Substitutions in a minibinder against a MarR family regulator

The target was a MarR family winged helix-turn-helix transcriptional regulator from Hydrogenophaga.

Target sequence: MALNARGFFYVQQVEQLARRVIDQCLQAEGMTAGQYMTLSLVIHHEPVSSADLARRTNITAQSMGEFIKALESKGMVERQTDPANRRVIQVKSTELGRKTLVRSEAKVDHAEHNFFSCLSGEEYVYLRMLLNRVRAAQQPTDK

Starting binder, 71 residues: SLAFAPYLSPPNSIDRSYRRELRRRIEATTDPAERAELERKLEMVLQVMREDAKLFEEYFGGGGAVEAALA

Predicted complex (target, then binder):
Amino acid sequence: MALNARGFFYVQQVEQLARRVIDQCLQAEGMTAGQYMTLSLVIHHEPVSSADLARRTNITAQSMGEFIKALESKGMVERQTDPANRRVIQVKSTELGRKTLVRSEAKVDHAEHNFFSCLSGEEYVYLRMLLNRVRAAQQPTDK
Amino acid sequence: SLAFAPYLSPPNSIDRSYRRELRRRIEATTDPAERAELERKLEMVLQVMREDAKLFEEYFGGGGAVEAALA
Repeated sequence: MALNARGFFYVQQVEQLARRVIDQCLQAEGMTAGQYMTLSLVIHHEPVSSADLARRTNITAQSMGEFIKALESKGMVERQTDPANRRVIQVKSTELGRKTLVRSEAKVDHAEHNFFSCLSGEEYVYLRMLLNRVRAAQQPTDK
Repeated sequence: SLAFAPYLSPPNSIDRSYRRELRRRIEATTDPAERAELERKLEMVLQVMREDAKLFEEYFGGGGAVEAALA
């Protein structure tokens, strides 16, 4: 018997290391990964309701509400009424929220560069192409 | 969990830097074999950038991500 590292081992190990790096980038900007995801979705879809955000992410309305409340308490988003239906509360980003997202994206991009600096540009592209090929093959076939 | 959003950030600066380097070398070379090899590498990075932009649209929505990634 030989103790060979499976492809699953390398995937798990790299994912764990990358997650730590990304979490540190986000913590430096005062956010959790869920808060970052929520802020990014608000900026891309604003104005958008909490219910719509929950549906897009397949998380509970309660969890999404908690992310929005946390971002609002930090001044990164704010609520406003929907002009078409005053009983629907929409969420939009603030200037602080937009600037925070830009800074966070820059930190993650820089961290990505360092994390993969052991690879050539060609190797980095090829790695992503292969990983995506495997990922896509796991998707259900649909019309 | 919803941690995947930080993993998606179009456009990817590493790919854009590599693409820019490849374009500069294609312009500079006078060797047809080297040019053909560099052009193949450029097409590979462009293909990956297109696939990344499609993933971004699937998760976040918003038109034009593919066009912006290739600009």

All structures and binding effects described here were computed with a model, not measured.

1. When it came to S9K and S13A, predicted binding stayed where it was. In a binder loop, the longer, positive K9 formed salt bridges with target E105 and D109, while A13 in helix 2 lost the serine's hydrogen bonds to target D109. Gain and loss may have cancelled, or neither mattered much. The starting design remained the parent sequence.

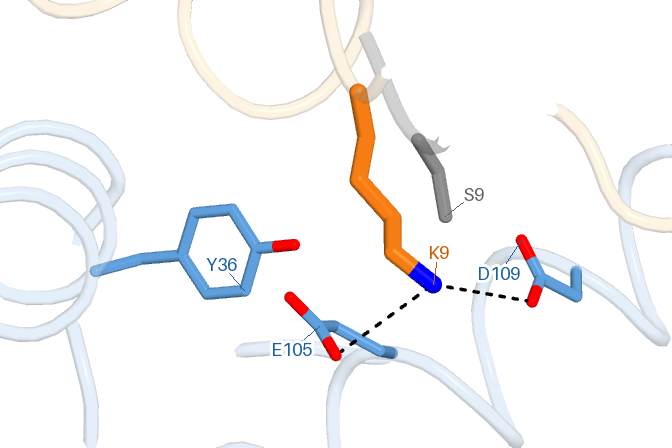
S9K near target Y36, E105 and D109, with the old side chain gray, the new one orange and target residues blue. These views use one predicted model apiece and draw its polar contacts as dashes; the description keeps to bonds found in a majority of the models.

2. The P6A, M49L variant and the parent sequence were predicted to bind about equally. In helix 1, proline had rested against target I22, L26 and Y36. Alanine reached only Y36, though binder F4 and N12 picked up contacts with target M37 and Y124. Position 49 in helix 3 stayed clear of the target. Neither substitution was kept.

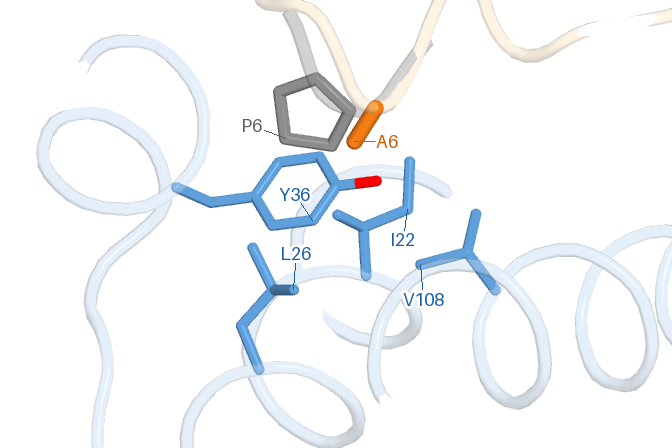
P6A with target I22, L26, Y36 and V108.

3. With L2V, Y7I and Y18M, computed affinity roughly matched that of the parent sequence, which was retained. The shorter V2 lost the N-terminal loop's hold on target M37, I59 and F67, while I7 in helix 1 still met target I22. In helix 2, M18 covered target G121 and V125 but no longer E122. These losses were tolerated, perhaps because all three replacements were hydrophobic and two stayed engaged.

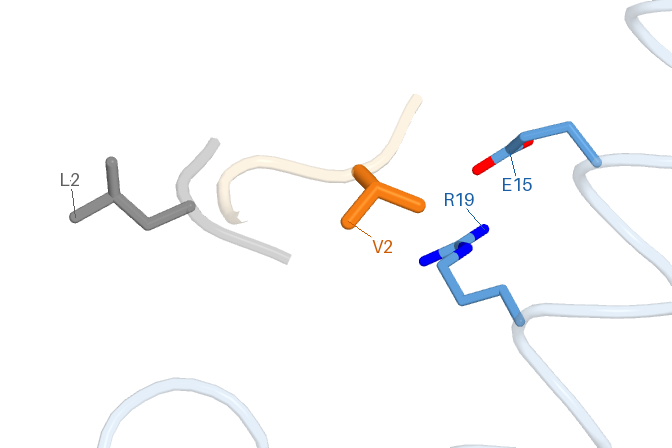
L2V near target E15 and R19, with the old binder laid onto the new pose.

4. For P11D and D15L, the predicted verdict on binding was favorable. Position 15 in helix 2 traded a salt bridge with target R128 for leucine packing against target Y124, while D11 in the preceding loop only grazed target D109. Binder N12 and E51 also gained hydrogen bonds to target E112 and N132. Covering an aromatic ring may have been worth more than the ion pair, though neither substitution was tested alone. Both entered the parent sequence.

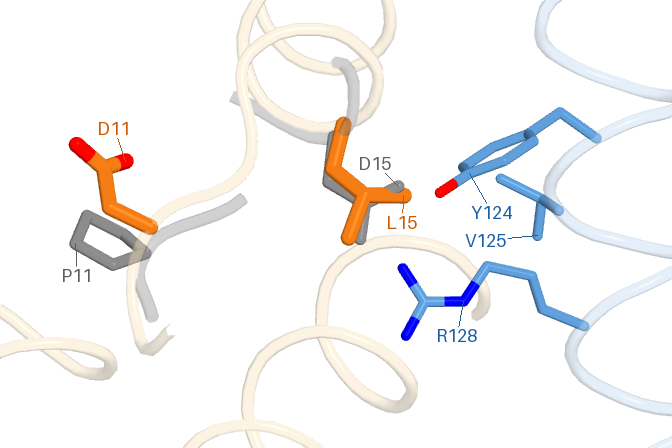
D15L and P11D with target Y124, V125 and R128.

5. Making A3H and V45T improved predicted recognition of the target, and both were carried forward. H3 in helix 1 lay against target A33, as alanine had. In helix 3, T45 sat more firmly on target V125 than the similarly shaped valine, while binder M44 lost touch with that residue. These small changes did not clearly explain the gain.

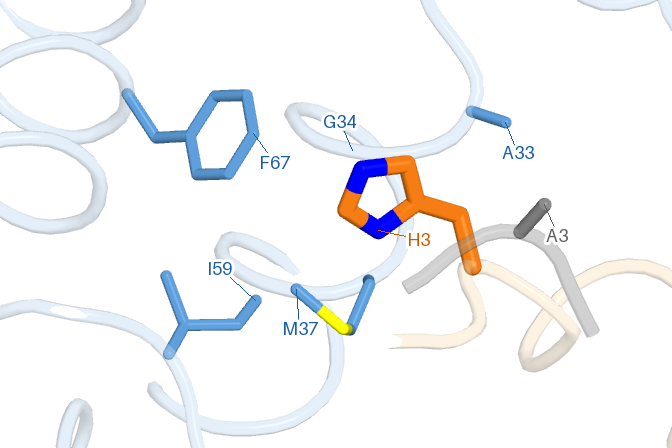
A3H with target A33, G34, M37, I59 and F67.

6. As for A5P, T45V and F60V, modelled binding hardly moved, and the parent sequence stood. P5 in helix 1 preserved alanine's contacts with target Y36 and M37. In helix 3, V60 exchanged the ring's packing against target S40 and L41 for H44 and kept the backbone hydrogen bond to target H45. Restoring V45 loosened its contact with target V125, which binder M44 took up again. That suggested threonine was not essential, although the companion substitutions could have masked a cost.

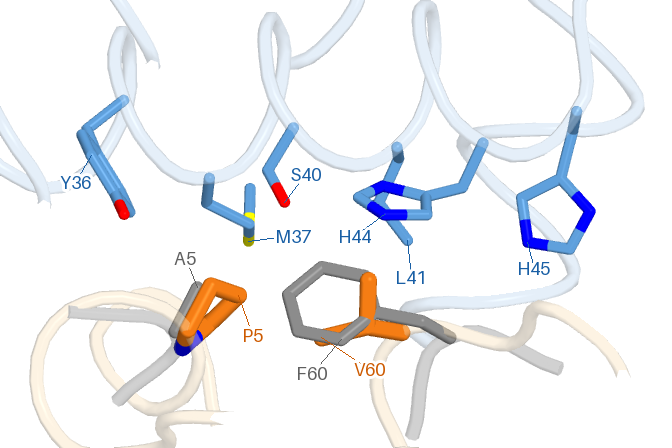
F60V and A5P with target Y36, M37, S40, L41, H44 and H45.

7. Set against the parent sequence, the Y18K, E51D, Y59H variant was predicted to bind far more weakly and was dropped. Tyrosine 18 had spanned target G121, E122 and V125, whereas lysine met only G121 and made no salt bridge to E122. In helix 3, D51 kept the hydrogen bond to target N132, but H59 lost the tyrosine's contact with target M37. Binder I14 and T45 also came away from target F116 and V125. Lost hydrophobic cover seemed the likely cause, though it could not be assigned to one substitution.

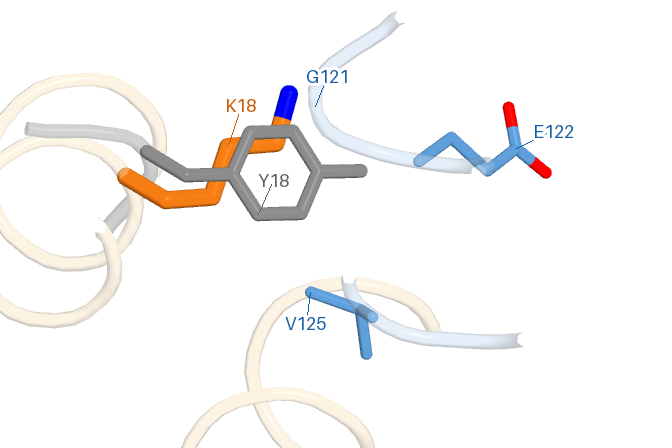
Y18K with target G121, E122 and V125.

8. With L15V and L55F, computed affinity fell far below that of the parent sequence, and neither was kept. V15 still touched target Y124, and F55 in helix 3 only brushed target N132 and R135, adding little to leucine's marginal contact. However, the binder moved on the target, and its T45 left target V125. Either the shorter, β-branched valine, which suits helices less well, or the bulkier ring could have disturbed the fit.

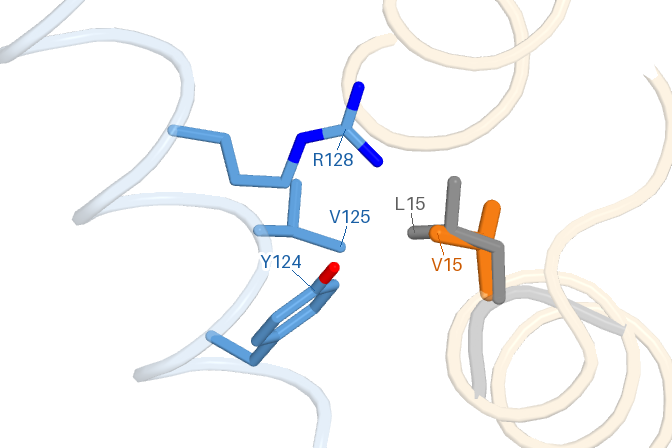
L15V with target Y124, V125 and R128.

9. Looking at F4W and P6A, the prediction was favorable, and both joined the parent sequence. F4 in helix 1 had made no lasting contact, but the larger indole reached hydrophobic target M37 and L41. A6 again kept only target Y36, while binder L2 gained target A33 and G34, and binder H3 gained target R19. Since P6A had been neutral in step 2, tryptophan was the likelier source of the gain, although the background differed.

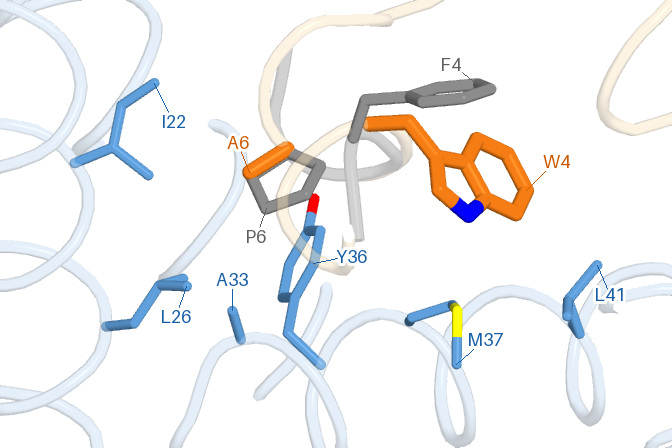
P6A and F4W with target I22, L26, A33, Y36, M37 and L41.

10. Introducing G62D and A68E left predicted recognition essentially unaltered. In the loop after helix 3, D62 skimmed target R56 just as glycine had, forming no salt bridge despite the opposite charges. Position 68 in helix 4 remained off the interface. Neither substitution was adopted.

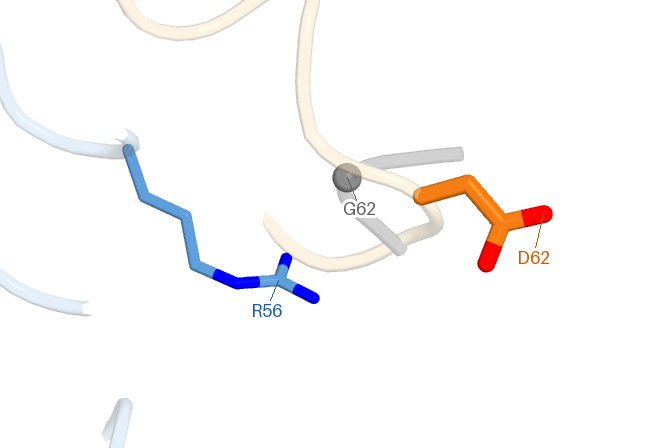
G62D with target R56.

11. When it came to L2W and S13N, predicted binding got worse, so the parent sequence stayed. W2 retained leucine's contacts with target A33, G34, M37 and F67 and added I59, and binder R40 gained a salt bridge to target E122. N13, however, lost the serine's hydrogen bonds to target D109. That loss may have hurt more here than in step 1, where K9 supplied another link to target D109, but a poor fit of the tryptophan was also possible.

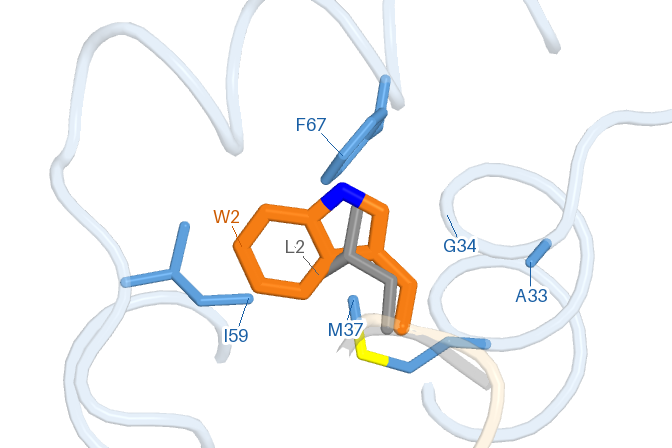
L2W with target A33, G34, M37, I59 and F67.

12. The P10S, S17T variant was predicted to bind about as well as the parent sequence and was not taken forward. Loop residue P10 had only a glancing contact with target E105, which serine lost, and position 17 in helix 2 engaged the target in neither form. There was apparently little at stake at either site.

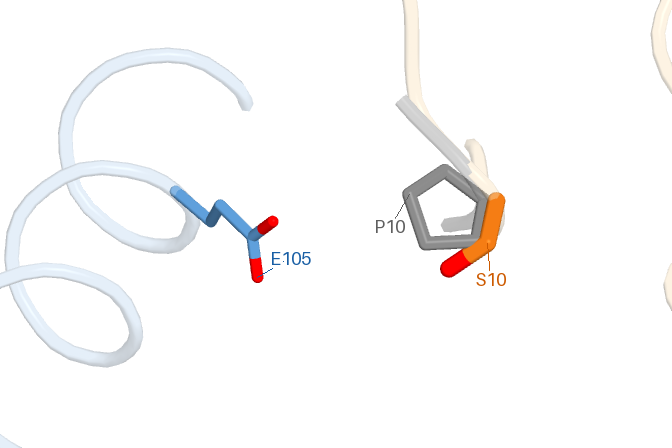
P10S with target E105.

13. With N12G and A68G, computed affinity was about level with that of the parent sequence, which stood. Glycine removed the loop asparagine's hydrogen bonds to target E112 and Y124, leaving a faint contact with target D109, and position 68 again touched nothing on the target. Those bonds seemed dispensable, perhaps because water could satisfy the same groups.

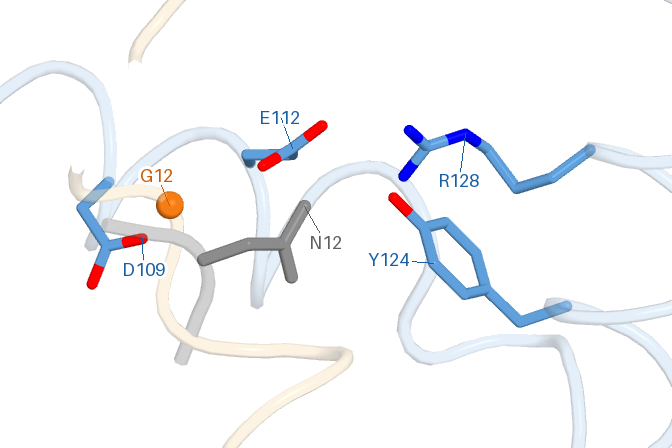
N12G with target D109, E112, Y124 and R128.

14. For D11W and M44A, the predicted verdict was neutral, and neither was retained. Despite its size, W11 only grazed target D109, like the aspartate. In helix 3, alanine gave up methionine's packing against target M129 for light contacts with target V125 and M129. Neither position appeared to carry much of the interface.

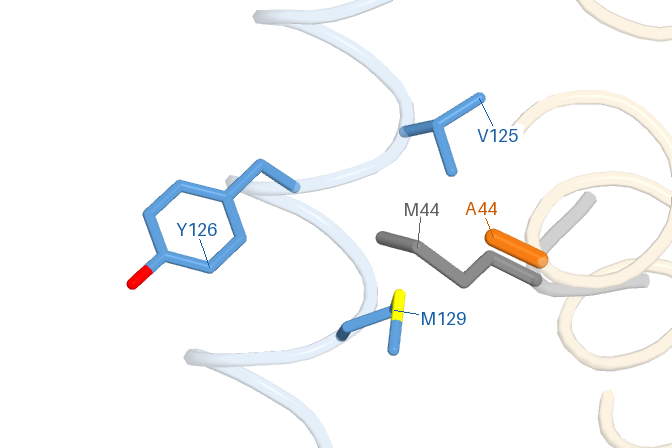
M44A with target V125, Y126 and M129.

15. Once Y18S and A69E were made, predicted recognition deteriorated, and the parent sequence was kept. The small, polar S18 lost target G121 and E122 and scarcely reached V125, and binder T45 also lost target V125. Position 69 in helix 4 stayed off the interface, which pointed to Y18S as the cause. Together with the methionine and lysine variants, this suggested that position 18 needed a large, uncharged side chain.

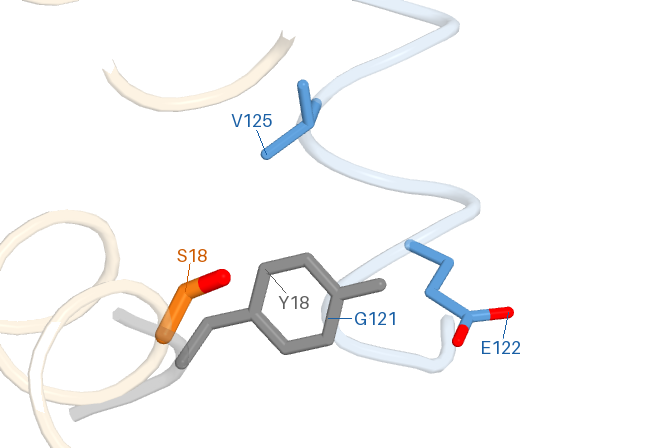
Y18S with target G121, E122 and V125.

16. As for A6W and D11N, modelled binding got worse, and both were discarded. W6 added target I22, A33 and M37 to alanine's contact with Y36. Meanwhile, binder L2 lost target A33, and binder H3 lost the packing and hydrogen bond it made with target D23 in the parent sequence. N11 remained peripheral. The indole probably crowded its neighbors, as the smaller proline and alanine had both been tolerated here.

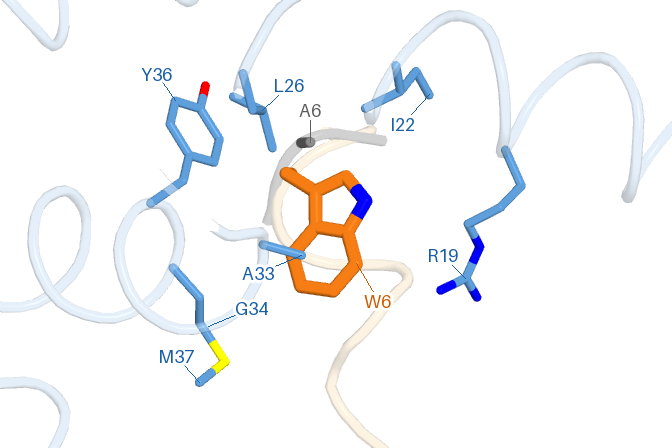
A6W with target R19, I22, L26, A33, G34, Y36 and M37.

17. The E43R, D52G, G63E variant was predicted to bind more tightly than the parent sequence, and all three substitutions were carried forward. G52 in helix 3 gave up the aspartate's salt bridge to target R128. Position 43 in the same helix and position 63 in the following loop had no stable contact before or after. The contacts did not explain the gain, but this salt bridge appeared expendable.

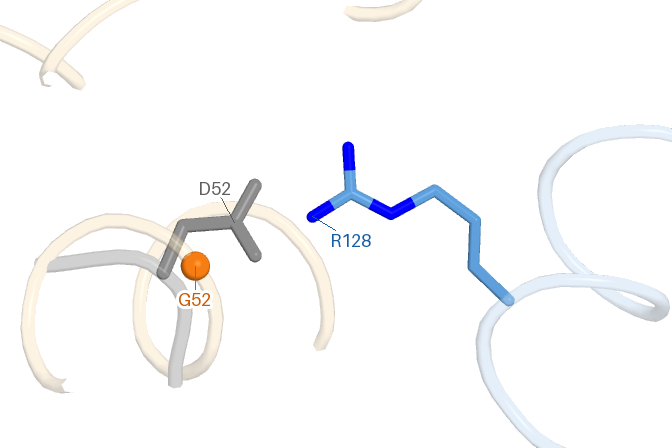
D52G with target R128.

18. With M49L and F56Y, computed affinity stayed close to that of the parent sequence. In helix 3, Y56 turned phenylalanine's slight contact with target H44 into packing and a hydrogen bond, while position 49 again stayed clear. The new bond may only have repaid the cost of stripping water from the hydroxyl. Neither substitution was kept.

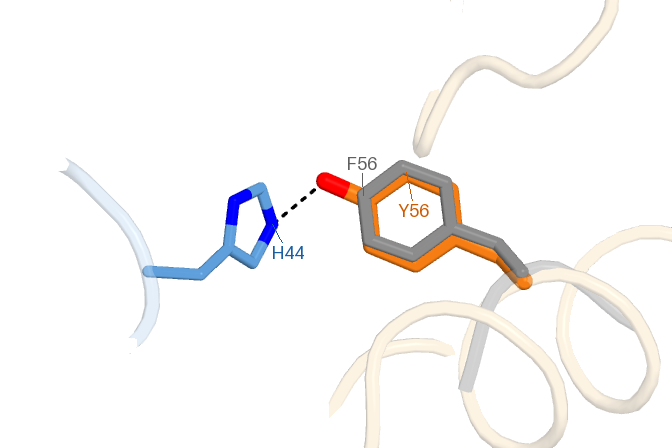
F56Y with target H44.

The best design came from step 17 and carried A3H, F4W, P6A, P11D, D15L, E43R, V45T, D52G and G63E. It was predicted to bind far better than the starting design, with a confidently modelled interface.

Final binder: SLHWAAYLSPDNSILRSYRRELRRRIEATTDPAERAELERKLRMTLQVMREGAKLFEEYFGGEGAVEAALA

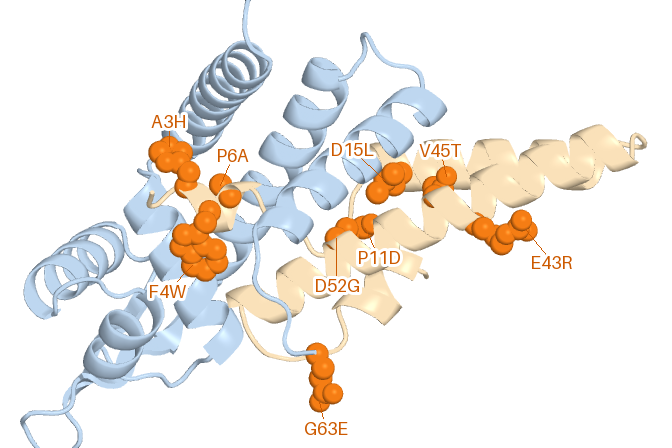
The whole final complex, with the target pale blue, the binder pale orange and side chains that differ from the start as orange spheres.

Overall, the predictions favored hydrophobic cover of two target patches, although most substitutions were judged in combination. Around target Y124 and V125, they favored leucine at binder position 15 and a large, uncharged residue such as tyrosine or methionine at 18, supported by binder I14 and T45. Around target A33, Y36, M37 and L41, they favored tryptophan at binder position 4 and a small residue at 6, with binder L2, H3 and F60 completing the contact.

Polar contacts counted less consistently. The hydrogen bonds from binder S13 to target D109 looked worth keeping, whereas those from binder N12 and both salt bridges to target R128 could be given up. The predictions argued against lysine or serine at binder position 18, tryptophan at 6, and the pairs L2W with S13N and L15V with L55F. Extra bulk was favored where it reached hydrophobic target surface without displacing neighboring contacts.